Engineer: The target is a secretion system C-terminal sorting domain-containing protein from a Flavobacteriaceae bacterium: MKHFLVLLFFVVSITIQANSNSFFAFSMSTTNQQDRLEFSIFPNPLKDQRLFIQSAGDQEKHIEIYNVLGEKKYEIITTNESILLGELPSGIYIFKLEQNGMKGLKRLVIP

The starting binder is a nanobody: QVQLQESGGGLVQPGGSLRLSCAASGTRISLIELGWYRQAPGKERELVASITFDGDTNYAESVEGRFTISRDNVKNTLYLQMNSLKPEDTAMYYCRDELFGSWGQGTQVTVSS

A model of the two together, with the target as the first chain:
């Protein structure tokens, strides 16, 4: 009697977990579409050599800057709110930020 | 300058398939965000599908499950695989570089019996 109740409860638990896994998989797919990094860079176009980065957190920022051809021209890992870009010639660049496992791109103009 | 050139449009019967291509030059497509848009006669241009630089995809509800956006970073080319085509899919199809704002010239897709 008691052993049959345990088996029946175990089977019901497996069925509930299978249904929860299907719901969980759907929820995970929706959540992944919302994991884009939101941030801003300023001033853009750059006025001085200093670019400010504003993001949602204070965590470590991995910054890479590419020219339009896709060549990496700058890379830094920092917790600072700004970076110095004095070595970059005038042009249009791709600014890439990674923070907390999220990534984002902005167009950067250096006059 | 980023330049985009579409190809692969044509006439196809309902239920058929087409694959559109968008060849890019002047940048690496792995470093930009790209989209397919369409414009039917008398309608506004609408987003059909997009792909982020990270490879995440998004689809309009009207095409989800039938269309697949993809890219080949070696060939520097964006694709739109269109399956189970309907007359409502008839439009001029454009690729767009969402980071720099460049458009292709478009390729016509016509779905009719």
């Amino acid at each position: 009697m008691k052993h049959f109740l345990v088996l029946l409860f175990f089977v019901v638990s497996i069925t509930i977990q299978a249904n929860s896994n299907s719901f969980f998989a759907f929820s995970m797919s929706t959540t992944n579409q919302q994991d884009r990094l939101e941030f801003s860079i300023f001033p853009n176009p750059l006025k001085d050599q200093r670019l400010f980065i504003q993001s949602a957190g204070d965590q470590e920022k991995h910054i890479e800057i590419y020219n339009v051809l896709g060549e990496k021209k700058y890379e830094i890992i920092t917790t600072n709110e700004s970076i110095l870009l004095g070595e970059l010639p005038s042009g249009i660049y791709i600014f890439k930020l990674e923070q907390n496992g999220m990534k984002g791109l902005k167009r950067l103009v250096i006059p | 300058q980023v330049q985009l050139q579409e190809s692969g449009g044509g006439l196809v019967q309902p239920g058929g398939s087409l694959r559109l291509s968008c060849a890019a030059s002047g940048t690496r497509i792995s470093l930009i965000e790209l989209g397919w848009y369409r414009q039917a006669p008398g309608k506004e241009r609408e987003l059909v599908a997009s792909i982020t630089f990270d490879g995440d995809t998004n689809y309009a509800e009207s095409v989800e499950g039938r269309f697949t956006i993809s890219r080949d970073n070696v060939k520097n080319t964006l694709y739109l695989q269109m399956n189970s085509l309907k007359p409502e899919d008839t439009a001029m199809y454009y690729c767009r570089d969402e980071l720099f704002g460049s458009w292709g010239q478009g390729t016509q897709v016509t779905v009719s019996s």

Numbering is sequential along each chain. How does the nanobody sit?

Analyst: Every structure and binding effect here is computed rather than measured. In the binder's CDR1, Thr27 rests on target Val68 and hydrogen-bonds to its backbone, Leu31 lies against target Tyr66 and Gly70, and Glu33 forms a salt bridge with target Arg36. Phe53 in CDR2 covers the target's strand residues Lys96, Lys103, Gly104 and Leu105. In CDR3, Leu99 meets target Ile94, Lys106 and Arg107, while Phe100 meets target Val68, Ile92, Ile94 and Arg107. Each candidate is built from and compared with the parent, the best design so far.

Engineer: What does G26L+L99R do?

Analyst: Predicted affinity decreases, so the starting design remains the parent. Gly26 grazes target Val68 and Leu69, and Leu99 sits against target Lys106 and Arg107, but the candidate has no reliable placement. Arginine may be repelled by those positive residues, though G26L could also contribute.

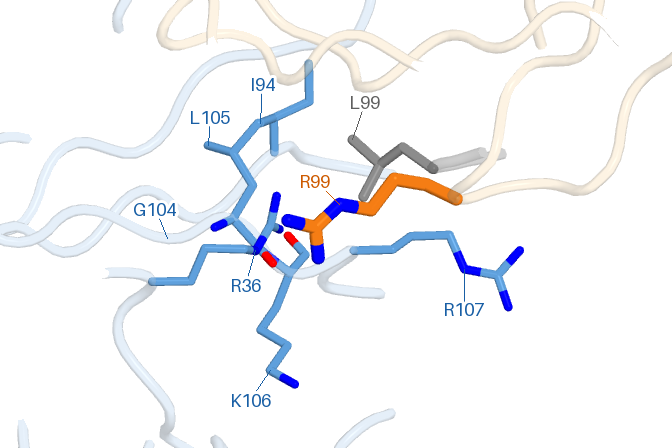
L99R, overlaid on the parent's pose near target Ile94, Lys106 and Arg107, with the old side chain gray, the new one orange and target residues blue. These views use one predicted model apiece and draw its polar contacts as dashes; the text follows the consensus of the predictions, so the two can differ.

Engineer: And I32A+D54E+D56S?

Analyst: This is a predicted gain and becomes the parent. Where Asp54 only brushes target Lys103, the longer Glu54 lies against it. Ser56 turns a faint contact with target Asn32 into a close one and hydrogen-bonds to target Asp35, which plausibly prefers a hydroxyl to another negative charge. Ala32 loses a marginal contact with target Ile94. The pose also shifts, and no single substitution can take the credit.

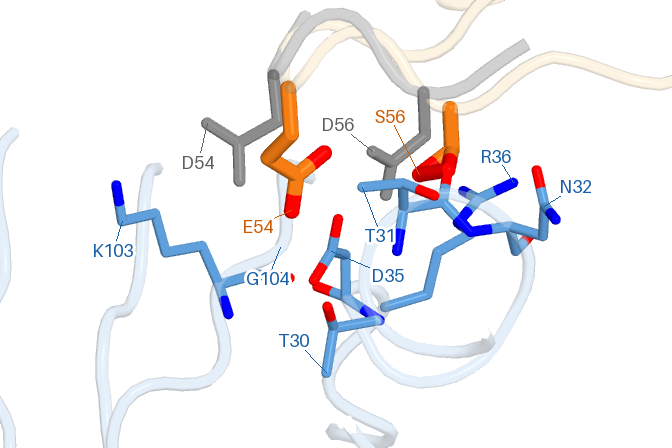
D56S and D54E beside target Asn32, Asp35 and Lys103.

Engineer: How does F53H+L99F fare?

Analyst: The modelled interface deteriorates sharply. In the parent, Phe53 and Leu99 both press on target Leu105 and its neighbors, whereas the candidate's position is uncertain. Histidine offers less nonpolar surface, and a rigid ring may not fit where leucine does.

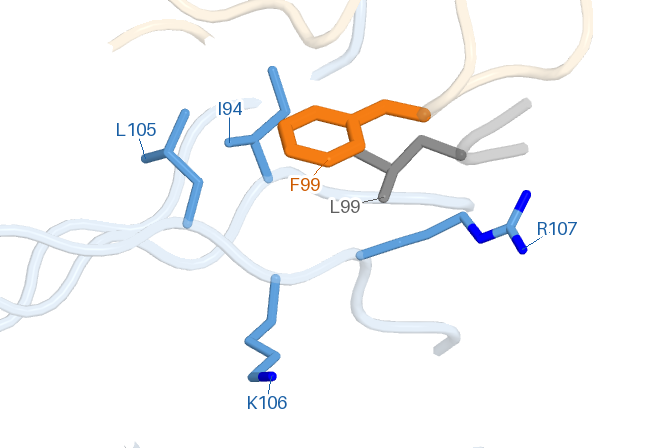
L99F among target Ile94, Leu105, Lys106 and Arg107.

Engineer: What about F53L+T57I?

Analyst: It is a much poorer predicted binder, with no dependable pose. Thr57 only skims target Asn32, so the likelier cost is losing Phe53, whose flat ring can lie across target Gly104 and the hydrocarbon stems of nearby lysines. The pair does not isolate that effect.

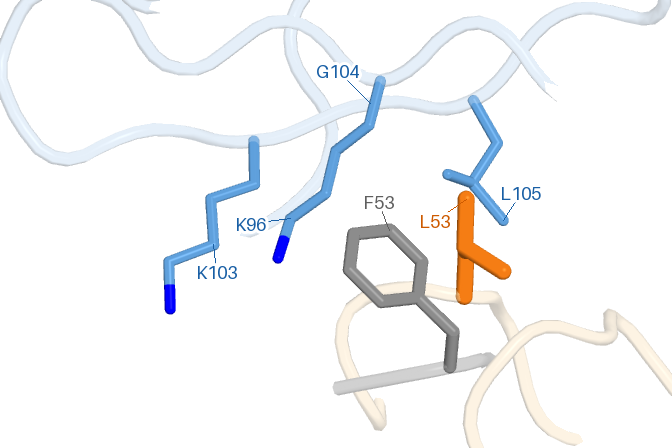
F53L, overlaid on the parent's pose, with target Lys96, Lys103, Gly104 and Leu105.

Engineer: What comes of T27I+E33M+S56F?

Analyst: A large predicted loss. The new contacts cannot be assigned, but two hydroxyls disappear: Thr27's, at the target Val68 backbone, and Ser56's, at target Asp35. Losing their hydrogen bonds may matter. Glu33 only grazes target Leu105 in this parent, so its part is unclear.

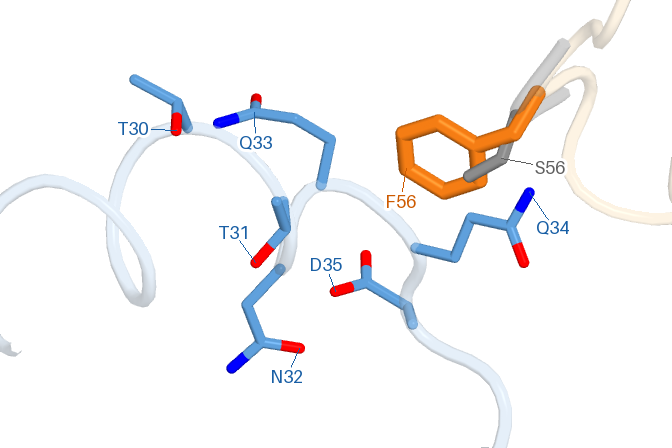
S56F beside the target stretch from Thr30 to Asp35.

Engineer: And G26A+L31Y?

Analyst: Predicted affinity falls steeply, and no trustworthy arrangement emerges. Tyrosine may be the wrong shape for Leu31's place against target Tyr66 and Gly70. Alanine could also restrict the backbone freedom that Gly26 gives CDR1.

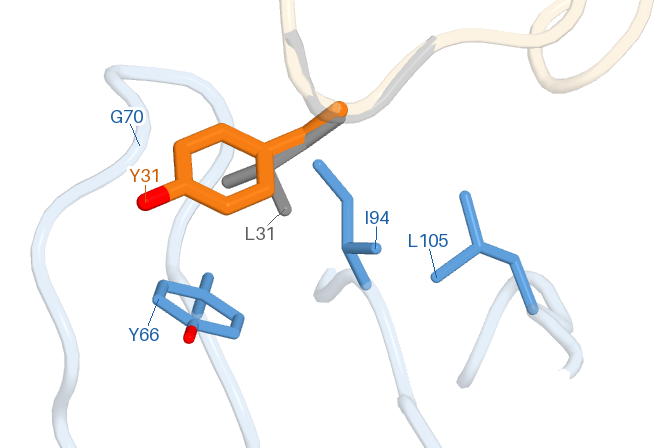
L31Y, overlaid on the parent's pose, near target Tyr66, Gly70 and Ile94.

Engineer: What happens with E33R+E54N?

Analyst: The predicted loss is large, and the binding geometry is unresolved. Glu54 lies on target Lys103 in the parent, and Glu33 pairs with target Arg36 in the starting design. Removing both negative charges and adding a positive one probably suits this lysine- and arginine-rich surface badly.

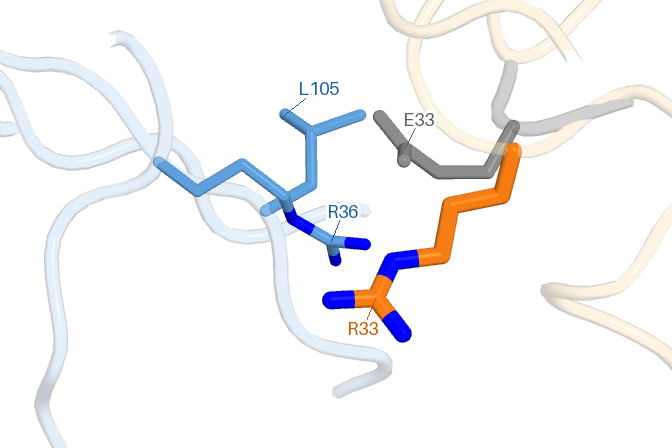
E33R, overlaid on the parent's pose, with target Arg36 and Leu105.

Engineer: How about F53E+T57L+L99D?

Analyst: This is a far poorer predicted binder, which cannot be placed with confidence. Acids might seem to match the target's lysines, but Phe53 and Leu99 also cover nonpolar surface, including target Leu105. Burying charges there is likely costly. Replacing Thr57, at the margin near target Asn32, has an unknown share.

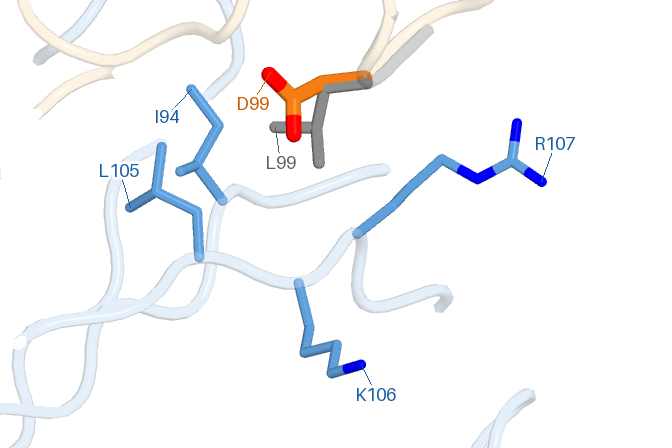
L99D, overlaid on the parent's pose, among target Ile94, Leu105, Lys106 and Arg107.

Engineer: What does F100L do alone?

Analyst: Predicted affinity increases greatly, and this candidate becomes the parent. Phe100 contacts target Val68, Ile92, Ile94 and Arg107, while Leu100 keeps only Val68, so these contacts do not explain the gain. Perhaps the smaller hydrophobic side chain lets neighboring loops settle better: binder Leu31 now also reaches target Ile94.

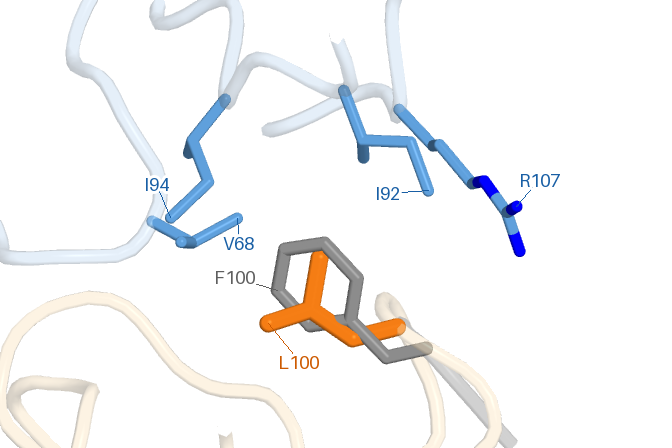
F100L with target Val68, Ile92, Ile94 and Arg107.

Engineer: And L31V?

Analyst: The modelled interface deteriorates severely. Leu31 spans target Tyr66, Gly70 and Ile94, and with valine the binder finds no convincing seat. Valine is still hydrophobic, but it is shorter and branches nearer the backbone, so reach and shape appear to matter.

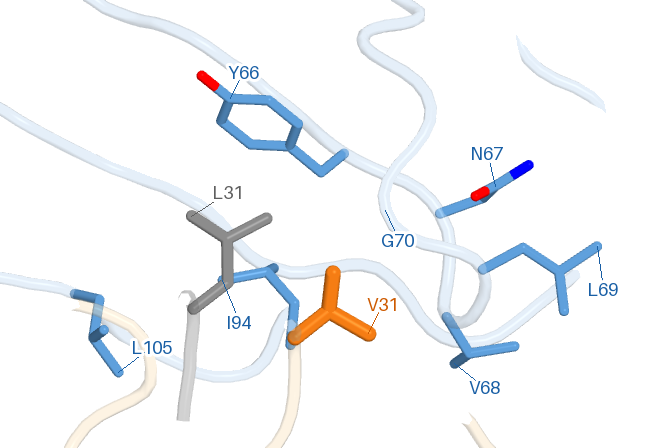
L31V near target Tyr66, Gly70 and Ile94.

Engineer: What about L31H?

Analyst: It gives a large predicted loss. His31 still lies against target Tyr66 but gives up Gly70 and Ile94. Together with valine, and less directly tyrosine, this suggests that the site favors leucine's combination of length, shape and nonpolar character.

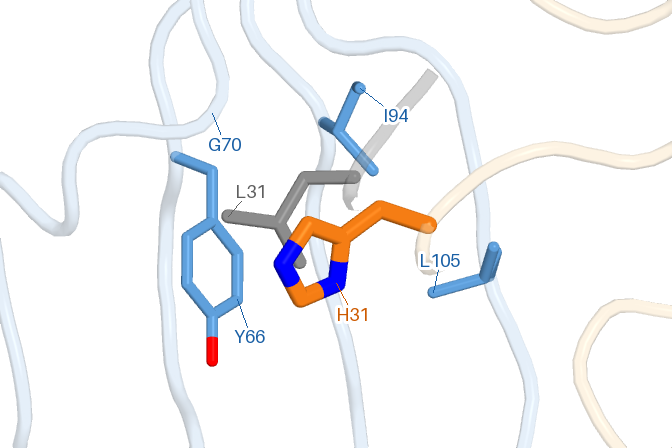
L31H with target Tyr66, Gly70, Ile94 and Leu105.

Engineer: How does F53Q+L99W compare?

Analyst: Predicted affinity drops far below the parent's, leaving no reliable contacts to compare. Both residues covering target Leu105 change at once. Polar glutamine probably replaces the Phe53 ring poorly, and tryptophan may crowd Leu99's site by target Ile94.

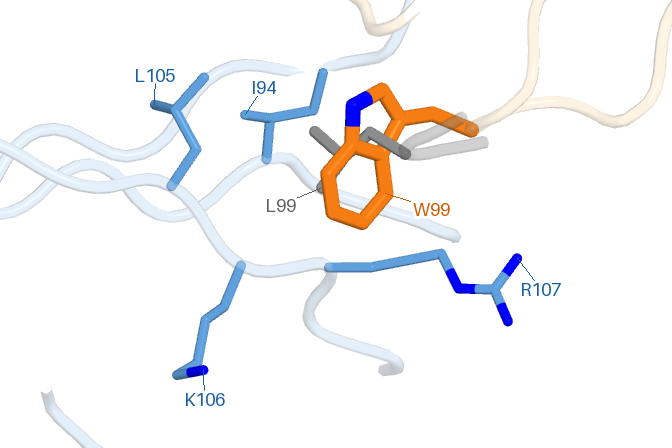
L99W beside target Ile94, Leu105, Lys106 and Arg107.

Engineer: And T27V+F53Y?

Analyst: Predicted affinity decreases. Val27 rests on target Val68 but lacks threonine's hydrogen bond to it. Tyr53 keeps target Lys96 and Leu105 while losing Lys103 and Gly104. Binder Arg28 gains a backbone-to-backbone hydrogen bond with target Val68 and a contact with Leu69, but these apparently do not compensate. Either substitution could be responsible.

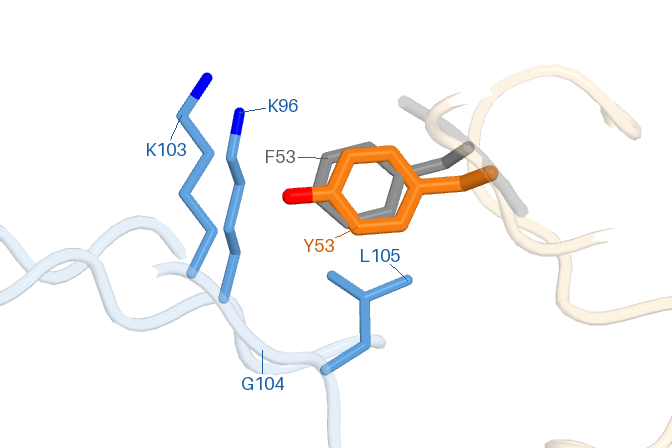
F53Y among target Lys96, Lys103, Gly104 and Leu105.

Engineer: What is the result of S56F+L99T?

Analyst: A much poorer predicted binder. Thr99 retains target Ile94 but loses Leu105, Lys106 and Arg107. Position 56 merely exchanges a faint contact with target Gln34 for one with Asp35, so the shorter, more polar residue at 99 is the likelier cause.

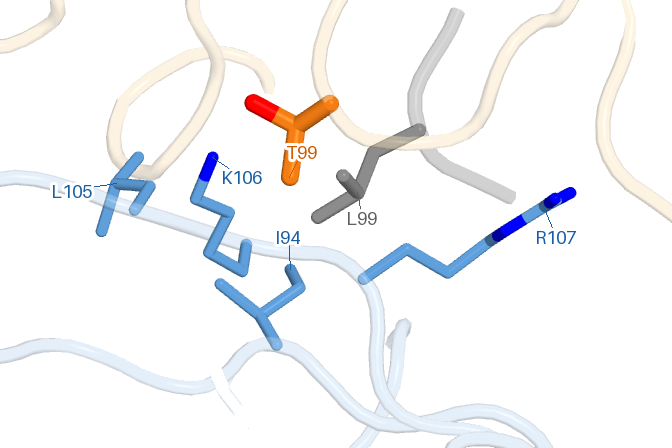
L99T with target Ile94, Leu105, Lys106 and Arg107.

Engineer: What about R28W+L99Y+L100F?

Analyst: The modelled interface deteriorates greatly, with no settled pose. Aromatic rings replace Arg28 at the edge of the target's Val68 loop, Leu99 on the target's strands and Leu100 on Val68 itself. Crowding is plausible, and L100F also undoes an earlier predicted gain.

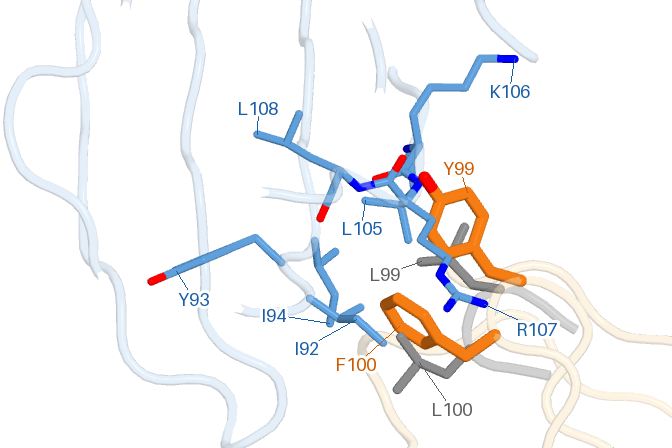
L99Y and L100F, overlaid on the parent's pose, near target Ile92, Ile94, Leu105 and Arg107.

Engineer: And R28T+E98D?

Analyst: The modelled interface improves, making this the parent. Arg28 only skims target Val68, Leu69 and Gly70, whereas Thr28 lies against Leu69 and forms a backbone-to-backbone hydrogen bond with Val68. Binder Thr27 also settles onto Val68, and Leu100 reaches target Arg107. Threonine may favor an extended backbone suited to this pairing. Neither Glu98 nor Asp98 contacts the target consistently, but an indirect contribution remains possible.

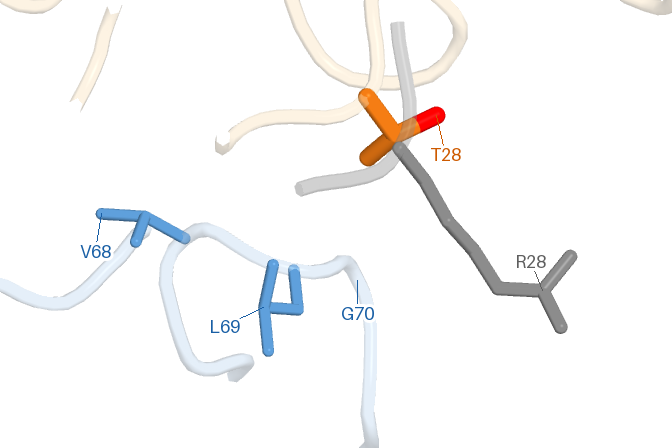
R28T beside target Val68, Leu69 and Gly70.

Engineer: How does T27I+F53L+N58G fare?

Analyst: Predicted affinity decreases sharply, so the parent stands. Ile27 loses the hydrogen bond and most of the contact with target Val68. Leu53 keeps target Lys103 and Leu105 but loses Lys96 and Gly104. Gly58 gives up asparagine's contact with target Met28 and only brushes Thr31. The pose shifts, taking binder Leu31 off target Ile94 and Leu100 off target Val68, so the damage seems spread across the loops.

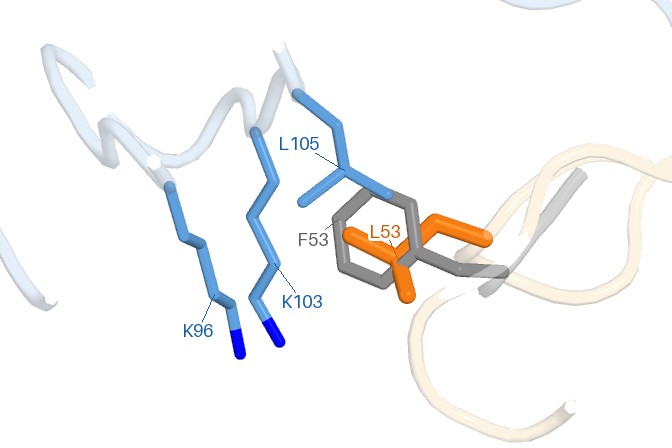
F53L, with the old binder overlaid on the new pose, near target Lys96, Lys103 and Leu105.

Engineer: Which design is best overall?

Analyst: The one carrying R28T+I32A+D54E+D56S+E98D+F100L, a far better predicted binder than the start, with a confidently modelled interface: QVQLQESGGGLVQPGGSLRLSCAASGTTISLAELGWYRQAPGKERELVASITFEGSTNYAESVEGRFTISRDNVKNTLYLQMNSLKPEDTAMYYCRDDLLGSWGQGTQVTVSS

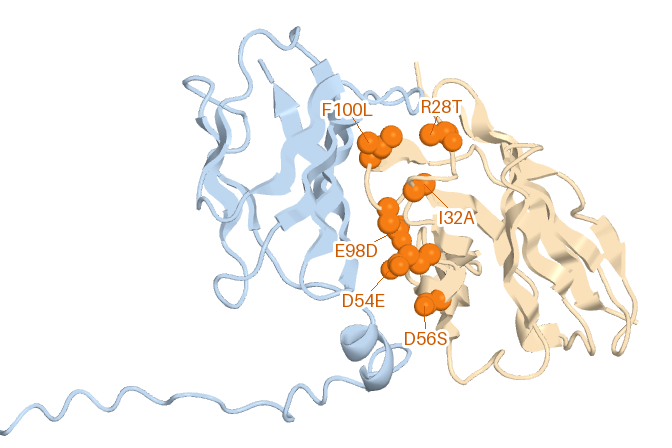
The final complex, with the target pale blue, the binder pale orange and side chains that differ from the start as orange spheres.

Engineer: What does this target want from a binder?

Analyst: The predictions favor closely fitted hydrophobic side chains on the target's strands: Leu31 against target Tyr66 and Ile94, Phe53 across target Lys96 and Lys103 to Leu105, and Leu99 against target Ile94 and Leu105 to Arg107. At binder position 100, by target Val68, they prefer leucine to phenylalanine. The evidence is cleanest at 31 and 100, since 53 and 99 only change alongside other positions.

Around that core, they favor Thr27 and Thr28 hydrogen-bonding to the target Val68 backbone, Glu33 and Glu54 facing target Arg36 and Lys103, and Asn58 against target Met28. They disfavor candidates that put charged, polar or bulkier residues into the core, shorten its leucines, drop the Thr27 hydroxyl or bring more positive charge to this already basic surface.